# Nanobody loops against a mixed strand and helix surface

This site on uncharacterized protein 029R, from Invertebrate iridescent virus 6, poses a problem of mixed chemistry. Its strands carry hydrophobic side chains beside charged ones, and the neighboring helices add more of both. A binder must cover the greasy parts without leaving polar groups buried and unpaired.

Target sequence: MVERLGIAVEDRSPKLRKQAIRERFVLFKKNTERVEKYEYYAIRGQSIYINGRLSKLQSERYPKMIILLDIFCQPNPRNLFLRFKERIDGKSEWENNFTYAGNNIGCTKEMESDMIRIFNELDDEKRDV

Starting nanobody: QVQLVETGGGLVQPGGSLRLSCTASGFSINDYFMHWVRQAPGKGLEWLSSIYAYVNQISYADSVKGRFTISRDNAKNTLYLQMNSLQPDDTAVYFCARGRTPNVGRGTAYWGQGTQVTVSS

The two are predicted to dock like this:
């Protein structure tokens, strides 16, 4: 019955895009030994330097980091993290489950999968072509 | 054009080993989660292993942990699966895939054609 995972074409027209300057969004769990107020971190920017920033953050601050999501974002004047906050603020069922400080995000372990799903849904909303 | 091509399948006896390759074109495997998935005859897809290369984040399904090793060669833009201690129930078509998350999910858009692995005496 559930024999194949659903397969969606992520990008049907990327042939001429320069991947290096594409906006990229990476969400990771810090996995620090002491419980921190904000267990998750969102990093965004041009793809060309995201990997180096991740490597530096791993070596200098979060050696046990776990990457949860890596998206090459659709073009949008409002960044993905801002749109996430707006989506959460507009829904009473989620409104009190997330806290923020800069790029830091706090939520319970039970909300982690919902957070990932919401980020994916937000980026997918620009795929109406 | 994004393309994934698996090779290295074949017939092997129980206890044997194979190394599968997945050559990617149209993108860098370092910029995505890369997965190995298999499908046994008459069964659904089974996720096996994933790698996110830049921070060397690697995961395995319990069914293959200790026997299978995922790796990559950046210069060849190629993903590998080293499979040791193969048993008849490892018989399947093996696919590589590109995704956004640590496990195969709805954001997994590109798959190879698959390579057949058959374990039998």
């Amino acid at each position: 019955m559930v024999e194949r995972l659903g397969i969606a074409v992520e990008d049907r027209s990327p042939k001429l895009r320069k991947q290096a300057i594409r906006e990229r969004f990476v969400l990771f769990k810090k996995n620090t030994e002491r419980v921190e107020k904000y267990e998750y971190y969102a990093i965004r920017g041009q793809s060309i330097y995201i990997n180096g920033r991740l490597s530096k953050l791993q070596s200098e601050r979060y050696p046990k980091m776990i990457i949860l999501l890596d998206i090459f974002c659709q073009p949008n004047p409002r960044n993905l993290f801002l749109r996430f906050k707006e989506r959460i603020d507009g829904k009473s069922e989620w409104e009190n489950n997330f806290t923020y400080a800069g790029n830091n995000i706090g939520c319970t372990k039970e909300m982690e999968s919902d957070m990932i799903r919401i980020f994916n849904e937000l980026d997918d909303e620009k795929r109406d072509v | 054009q994004v393309q994934l091509v698996e090779t290295g399948g074949g017939l092997v006896q129980p206890g044997g080993s194979l190394r599968l390759s997945c050559t990617a074109s149209g993108f860098s495997i370092n910029d995505y989660f890369m997965h190995w998935v298999r499908q046994a005859p008459g069964k659904g897809l089974e996720w096996l292993s994933s790698i996110y290369a830049y921070v060397n984040q690697i995961s395995y399904a319990d069914s293959v942990k200790g026997r299978f090793t995922i790796s990559r060669d950046n210069a060849k833009n190629t993903l590998y699966l080293q499979m040791n201690s193969l048993q008849p129930d490892d018989t399947a078509v093996y696919f590589c895939a590109r995704g956004r998350t640590p496990n195969v999910g709805r954001g997994t858009a590109y798959w190879g054609q698959g390579t057949q692995v058959t374990v039998s005496s």

All structures and binding outcomes here are computed predictions, not measurements. Numbering runs sequentially along each chain and follows no antibody scheme. Substitutions are always in the binder, and each variant is compared with the current lead, initially the starting nanobody.

## The three loops and the target strands

At the start, CDR1 residues D31 and Y32 lie against target F72, and D31 also bonds to target R24 and N51. Binder F33 and CDR2 residues Y52, V55 and Q57 gather around target I67. In CDR3, R100 pairs backbones with target D70, hydrogen-bonds to target N120 and forms salt bridges with target D123 and D124.

The F33H/Q57V/P102A substitutions severely compromise predicted affinity. In the lead, F33 and Q57 contact target I67, Q57 bonds to its backbone, and P102 rests on target L68. The variant has no reliable pose, so lost hydrophobic cover and the missing amide are only plausible causes.

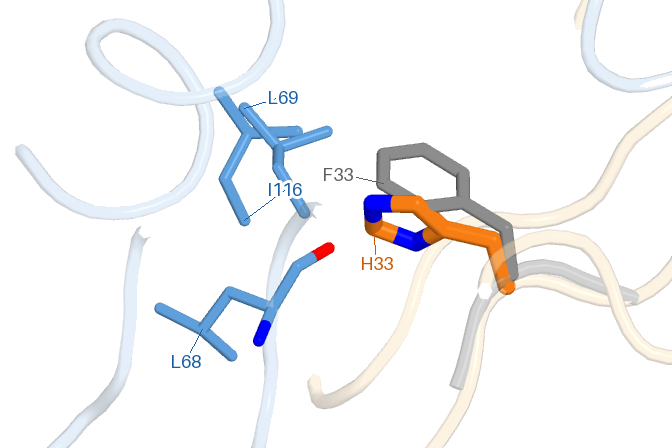
F33H near target L68, L69 and I116, with the earlier binder superposed on the new pose, the old side chain gray, the new orange and target residues blue. Only one of the repeated predictions is pictured each time, with dashes for its possible hydrogen bonds; only those that persist from model to model count as bonds in the text.

The binder bearing D31S/Y32N/Y54F/V55G underperforms the current lead in prediction. S31 and N32 still meet target F72, but the salt bridge to target R24 disappears. F54 touches target N51 without tyrosine's hydrogen bond, and G55 gives up target L54, Q58 and I67. The pose shifts, and contacts gained elsewhere apparently fail to compensate.

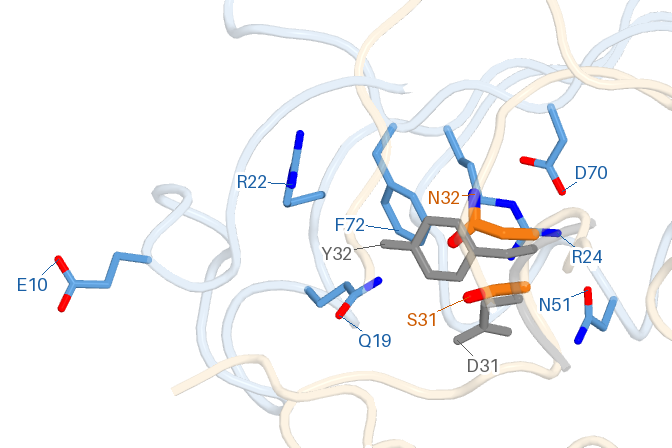
D31S and Y32N with target R24, N51 and F72.

With F33W/R100G/P102L, the binder likely ranks far below the current lead. Glycine removes the side chain that reaches target N120, D123 and D124, while the other substitutions add bulk where the lead meets target I67 and L68. No dependable complex emerges to show which matters more.

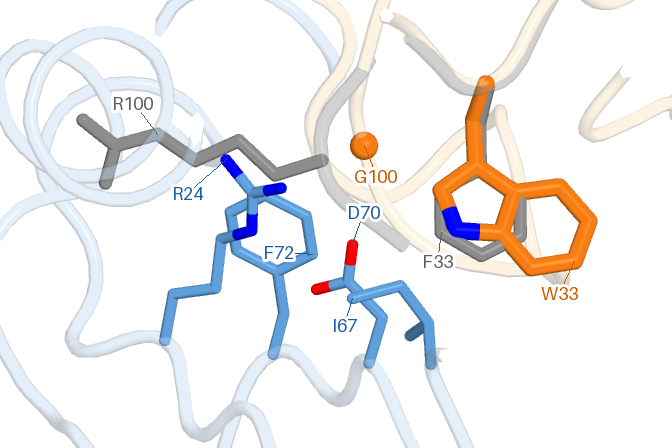
R100G and F33W, overlaid in the new pose, with target R24, I67, D70 and F72.

The R100E/G105M pair greatly weakens predicted binding. G105 has no stable contact to lose, whereas R100E reverses the charge facing target D123 and D124. Repulsion is a reasonable inference, though the variant's placement is uncertain.

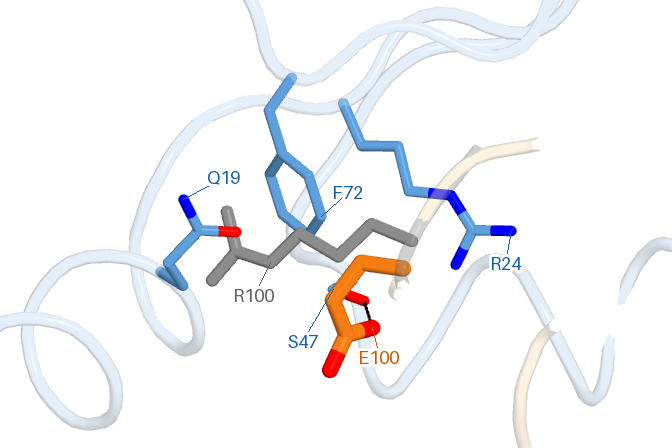
R100E, overlaid in the new pose, with target Q19, R24, S47 and F72.

The binder bearing Y32Q/Q57V/R100D falls far short of the current lead in the model, with no trustworthy pose. Again an acid replaces the arginine that pairs with the target's aspartates. Valine also cannot reproduce Q57's side-chain bond to the backbone of target I67.

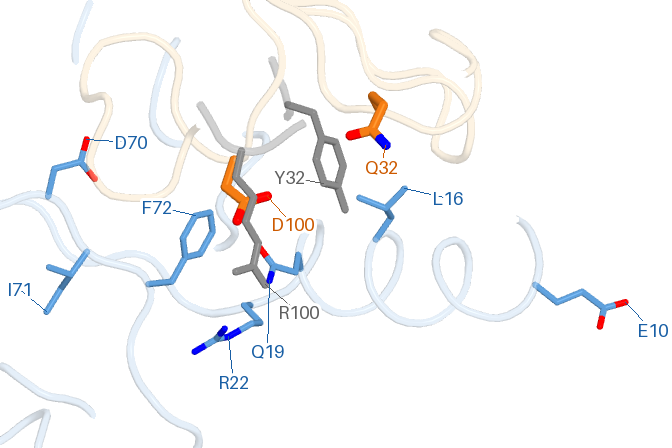
R100D and Y32Q with target Q19, D70, I71 and F72.

With D31Y/V55D, the binder likely ranks far below the current lead. Tyrosine cannot form D31's salt bridge to target R24, and aspartate puts a charge where V55 meets target L54 and I67. Burying that charge would be costly, but the pose is too uncertain to confirm this reading.

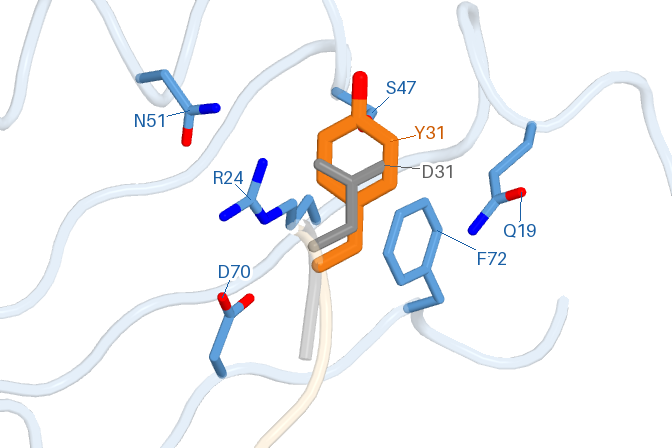
D31Y with target R24, N51 and F72.

## Around target D70 and N120

The Y32Q/G107N/T108F substitutions boost predicted affinity, and this variant becomes the current lead. In a shifted pose, Q32 keeps the contact with target F72 and adds packing against target D70 and a hydrogen bond to its backbone. N107 only grazes target N120, and F108 finds no lasting partner. The glutamine amide may help, but its effect is not isolated.

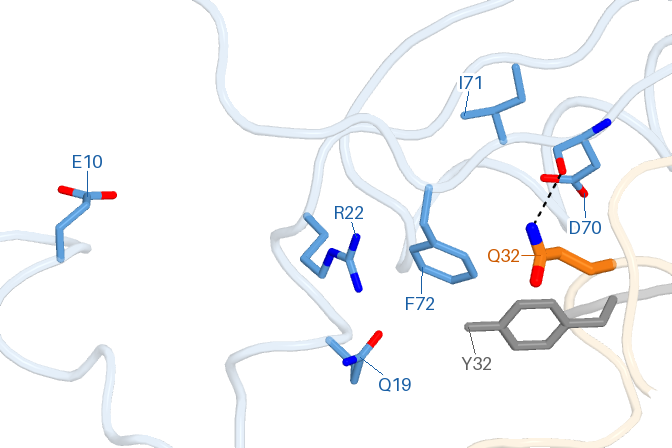
Y32Q with target D70, I71 and F72.

The binder bearing P102V/R106I is predicted to perform like the current lead, which stays. Unlike proline, valine has a backbone NH, and V102 gains a main-chain hydrogen bond with target L68. Binder F33 adds contacts with target L68 and L69, but R100 loses its packing against target D70, and I106 has no steady partner. Gains and losses may cancel.

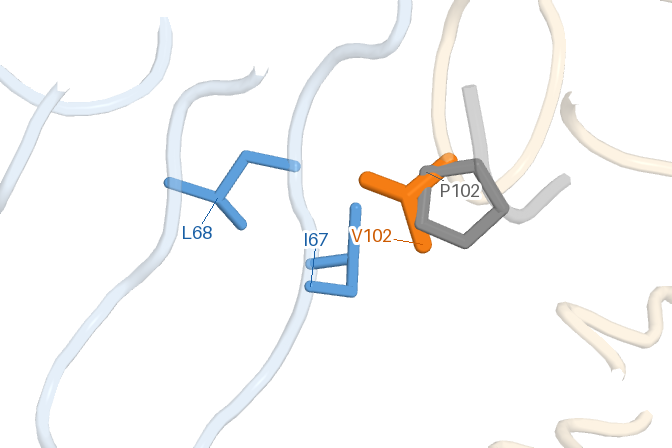
P102V with target I67 and L68.

With N107G/A109D, the binder likely ranks below the current lead. Only a faint touch on target N120 is lost locally, and position 109 makes no stable contact in either form, so direct contacts explain little. The pose shifts, costing Y54 its backbone bond to target S55 and V55 its contact with target M65.

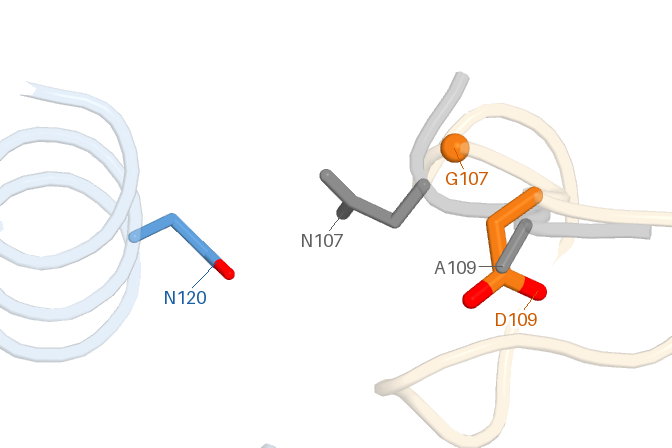
N107G and A109D with target N120.

The Q32Y/Y54V/R106V substitutions spare predicted affinity and are not carried forward. Y32 exchanges the contacts with target D70 for a hydrogen bond to target Q19, while still covering target F72. V54 keeps touching target N51, and V106 remains unengaged. Position 54 apparently does not need an aromatic ring.

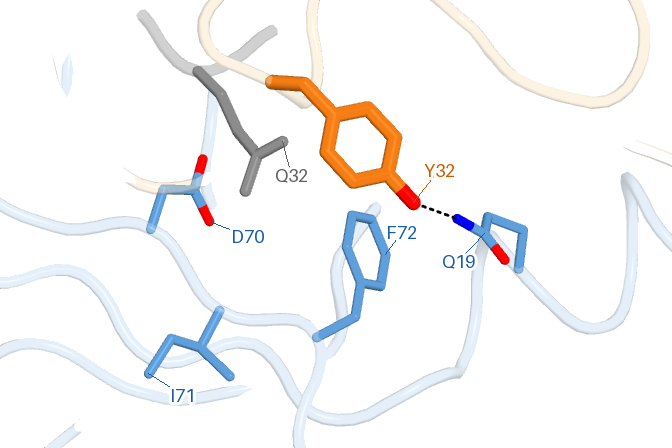
Q32Y with target Q19, D70 and F72.

## CDR2 between target N51 and I67

The binder bearing Y54Q/V55Y/Q57I is predicted to underperform the current lead by a wide margin. V55 sits among target L54, Q58, M65 and I67, where tyrosine may be too large. Isoleucine also lacks the amide with which Q57 bonds to the target backbone. Without a credible pose, both explanations remain inferences.

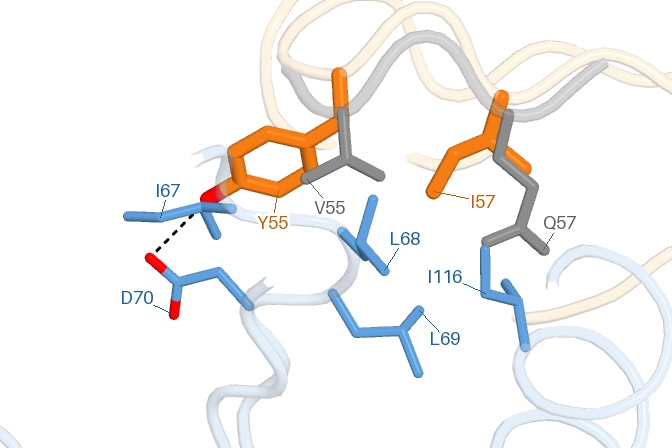
V55Y and Q57I, overlaid in the new pose, with target I67, L68, L69 and D70.

With V55W/Q57M/R100W/T101M, the binder likely ranks far below the current lead, and it cannot be placed reliably. T101 only brushes the target in the lead. The likelier costs are crowding at position 55 and the loss of Q57's hydrogen bond and R100's salt bridges, which hydrophobic side chains cannot supply.

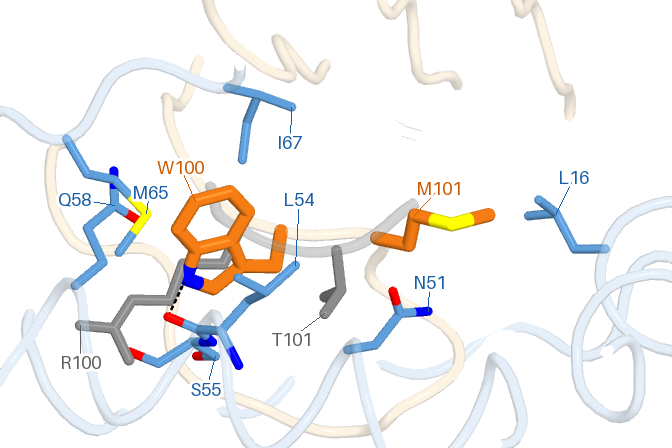
R100W and T101M, overlaid in the new pose, with target N51, L54, Q58 and I67.

The Y54P/N107G pair raises predicted affinity and is carried into the current lead. P54 stays against target N51 but drops the backbone bond to target S55, while binder N30 gains a backbone bond to target N51. G107 gives up its faint touch on target N120. Proline may steady CDR2 in a useful shape. Because N107G also appears in a weaker variant, Y54P is the likelier contributor, though it is not tested alone.

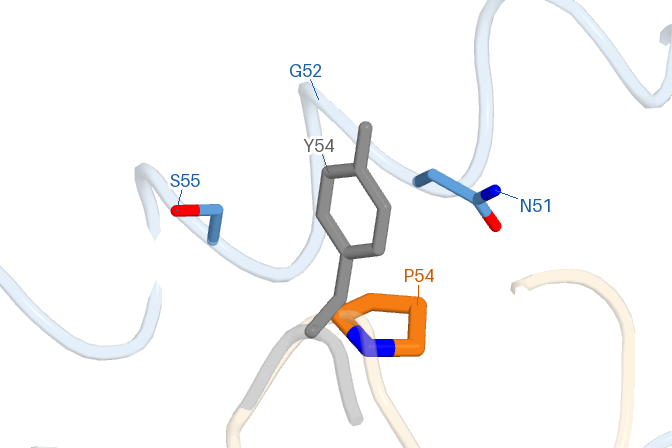
Y54P with target N51, G52 and S55.

The binder bearing D31S/Q32N/V55G/Q57L fares far worse than the current lead in the model, and no convincing pose results. It shortens side chains that reach target R24, D70 and L54, and removes the amide bonded to target I67. CDR1 and CDR2 probably loosen together.

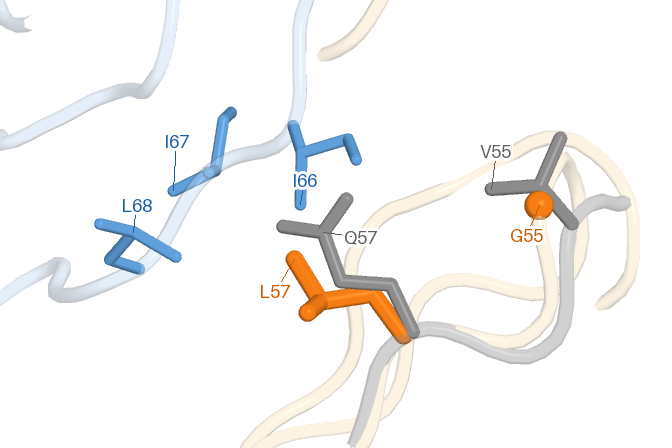
Q57L and V55G, overlaid in the new pose, with target I66, I67 and L68.

## CDR3 between target L68 and I116

With Q32Y/P102V/R106I/F108T, the binder likely ranks above the current lead, and it takes that place. Y32 bonds to target Q19, and V102 pairs backbones with target L68. Where R106 merely skims the helix, I106 settles against target I116, R117 and N120, while binder F33 and T101 gain packing on target L69. T108 loses only a slight touch on target D124.

The earlier P102V/R106I variant leaves I106 unengaged and brings no gain, so the value of this pair seems to depend on the surrounding residues.

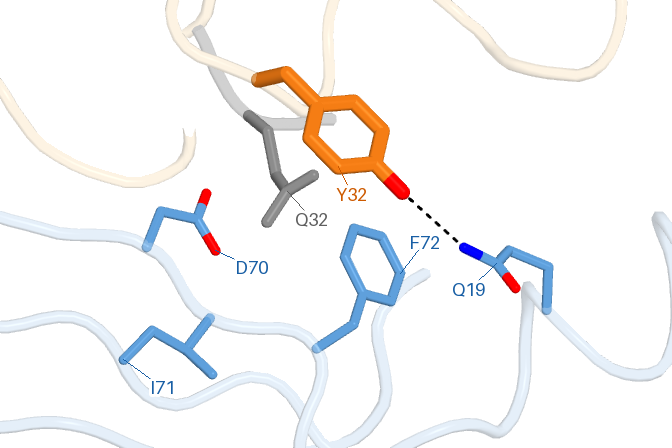
Q32Y with target Q19, D70, I71 and F72.

The V55L/N103Y substitutions compromise predicted affinity. L55 adds contacts with target S55 and M65. Y103, replacing an unengaged asparagine, bonds to target E112 and lies against target S113 and I116. However, binder N30 and D31 lose their bonds to target N51, and R100 comes near the like charge of target R127. New local contacts may come at the expense of the wider fit.

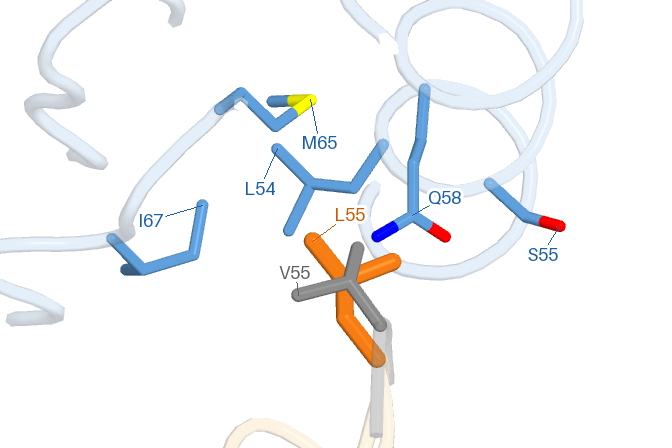
V55L with target L54, S55, Q58, M65 and I67.

## Target R24 and the L54 patch

The binder bearing D31S/P54V/V55L/V102P underperforms the current lead in prediction. S31 hydrogen-bonds to target R24 in place of the salt bridge, while V54 and L55 preserve the local packing. P102 loses the backbone bond to target L68, and binder F33 and T101 lose their packing on target L69. A looser hold on this strand plausibly contributes.

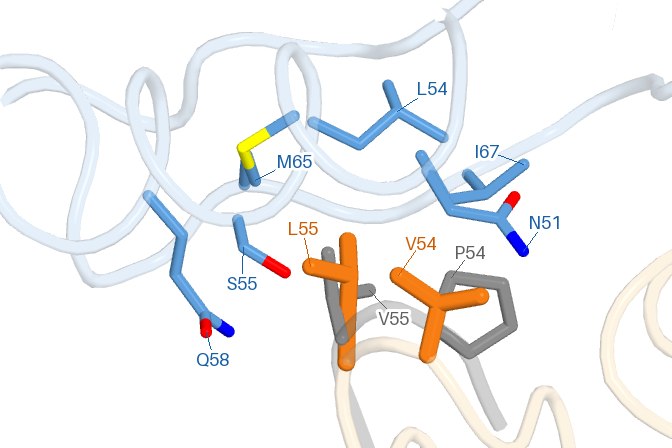
V55L and P54V with target N51, L54, M65 and I67.

With D31I/V55L, the binder likely ranks alongside the current lead, which is retained. I31 keeps the contact with target F72 but loses the bonds to target R24 and N51, and L55 trades target Q58 for M65. The salt bridge therefore appears dispensable here, perhaps because isoleucine suits the neighboring aromatic ring.

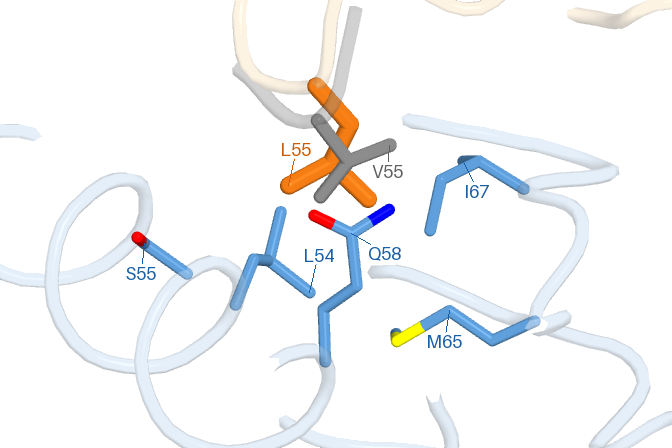
V55L with target L54, Q58, M65 and I67.

The D31S/Y32N/V55L/T101S substitutions lower predicted affinity. S31 loses the bonds to target R24 and N51, and N32 loses target Q19 and scarcely reaches target F72. S101 only brushes target L69 and I116, which threonine packs against. Since L55 is tolerated alongside I31, the smaller side chains are the likelier cause.

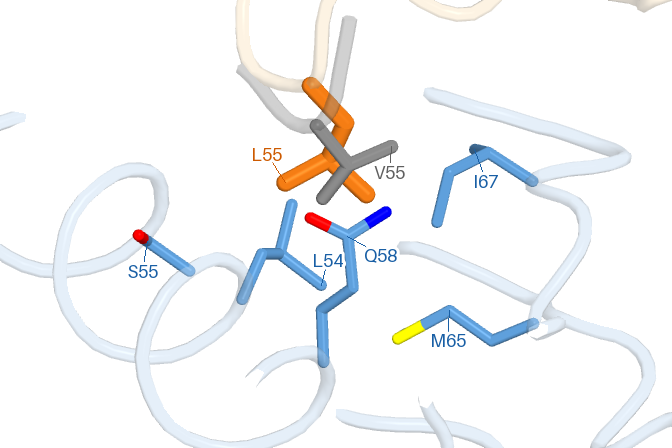
V55L with target L54, S55, M65 and I67.

## What the interface asks of a binder

The best design overall comes from the Q32Y/P102V/R106I/F108T variant. After the reversions along the way, it differs from the start only by Y54P/P102V/R106I. It is predicted to bind far better than the start, with a confidently modelled interface.

Final nanobody: QVQLVETGGGLVQPGGSLRLSCTASGFSINDYFMHWVRQAPGKGLEWLSSIYAPVNQISYADSVKGRFTISRDNAKNTLYLQMNSLQPDDTAVYFCARGRTVNVGIGTAYWGQGTQVTVSS

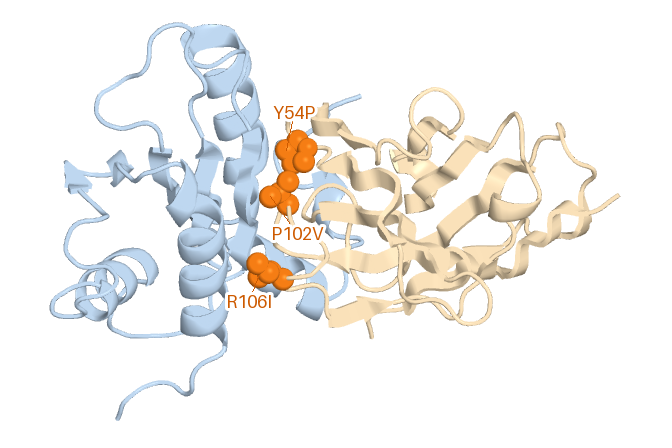
The final complex, with the target pale blue, the binder pale orange and the side chains introduced by Y54P/P102V/R106I as orange spheres.

The predictions favor a binder that hydrogen-bonds along the backbone of the target's I67 to D70 stretch and covers its hydrophobic side chains. Binder Q57 supplies an amide, R100 and V102 supply backbone bonds, and F33 and Y52 supply aromatic cover. R100 also offers a positive charge to target D123 and D124. Every variant replacing F33, Q57 or R100 fares far worse, although none changes one of them alone.

Around this core, the predictions favor proline at binder position 54, a compact aliphatic side chain at 55, and T101 and I106 against the target's I116 helix. Binder position 32 accepts tyrosine or glutamine, each able to touch target F72 while making a hydrogen bond. Position 31 accepts aspartate or, with L55, isoleucine.

The predictions disfavor variants with an acid or an uncharged residue at 100, a hydrophobic replacement at 57, or glycine, aspartate or a large aromatic at 55. Variants carrying S31 or N32 also rank lower. These preferences come from combined substitutions, so each is best judged by whether the rest of the modelled interface holds together.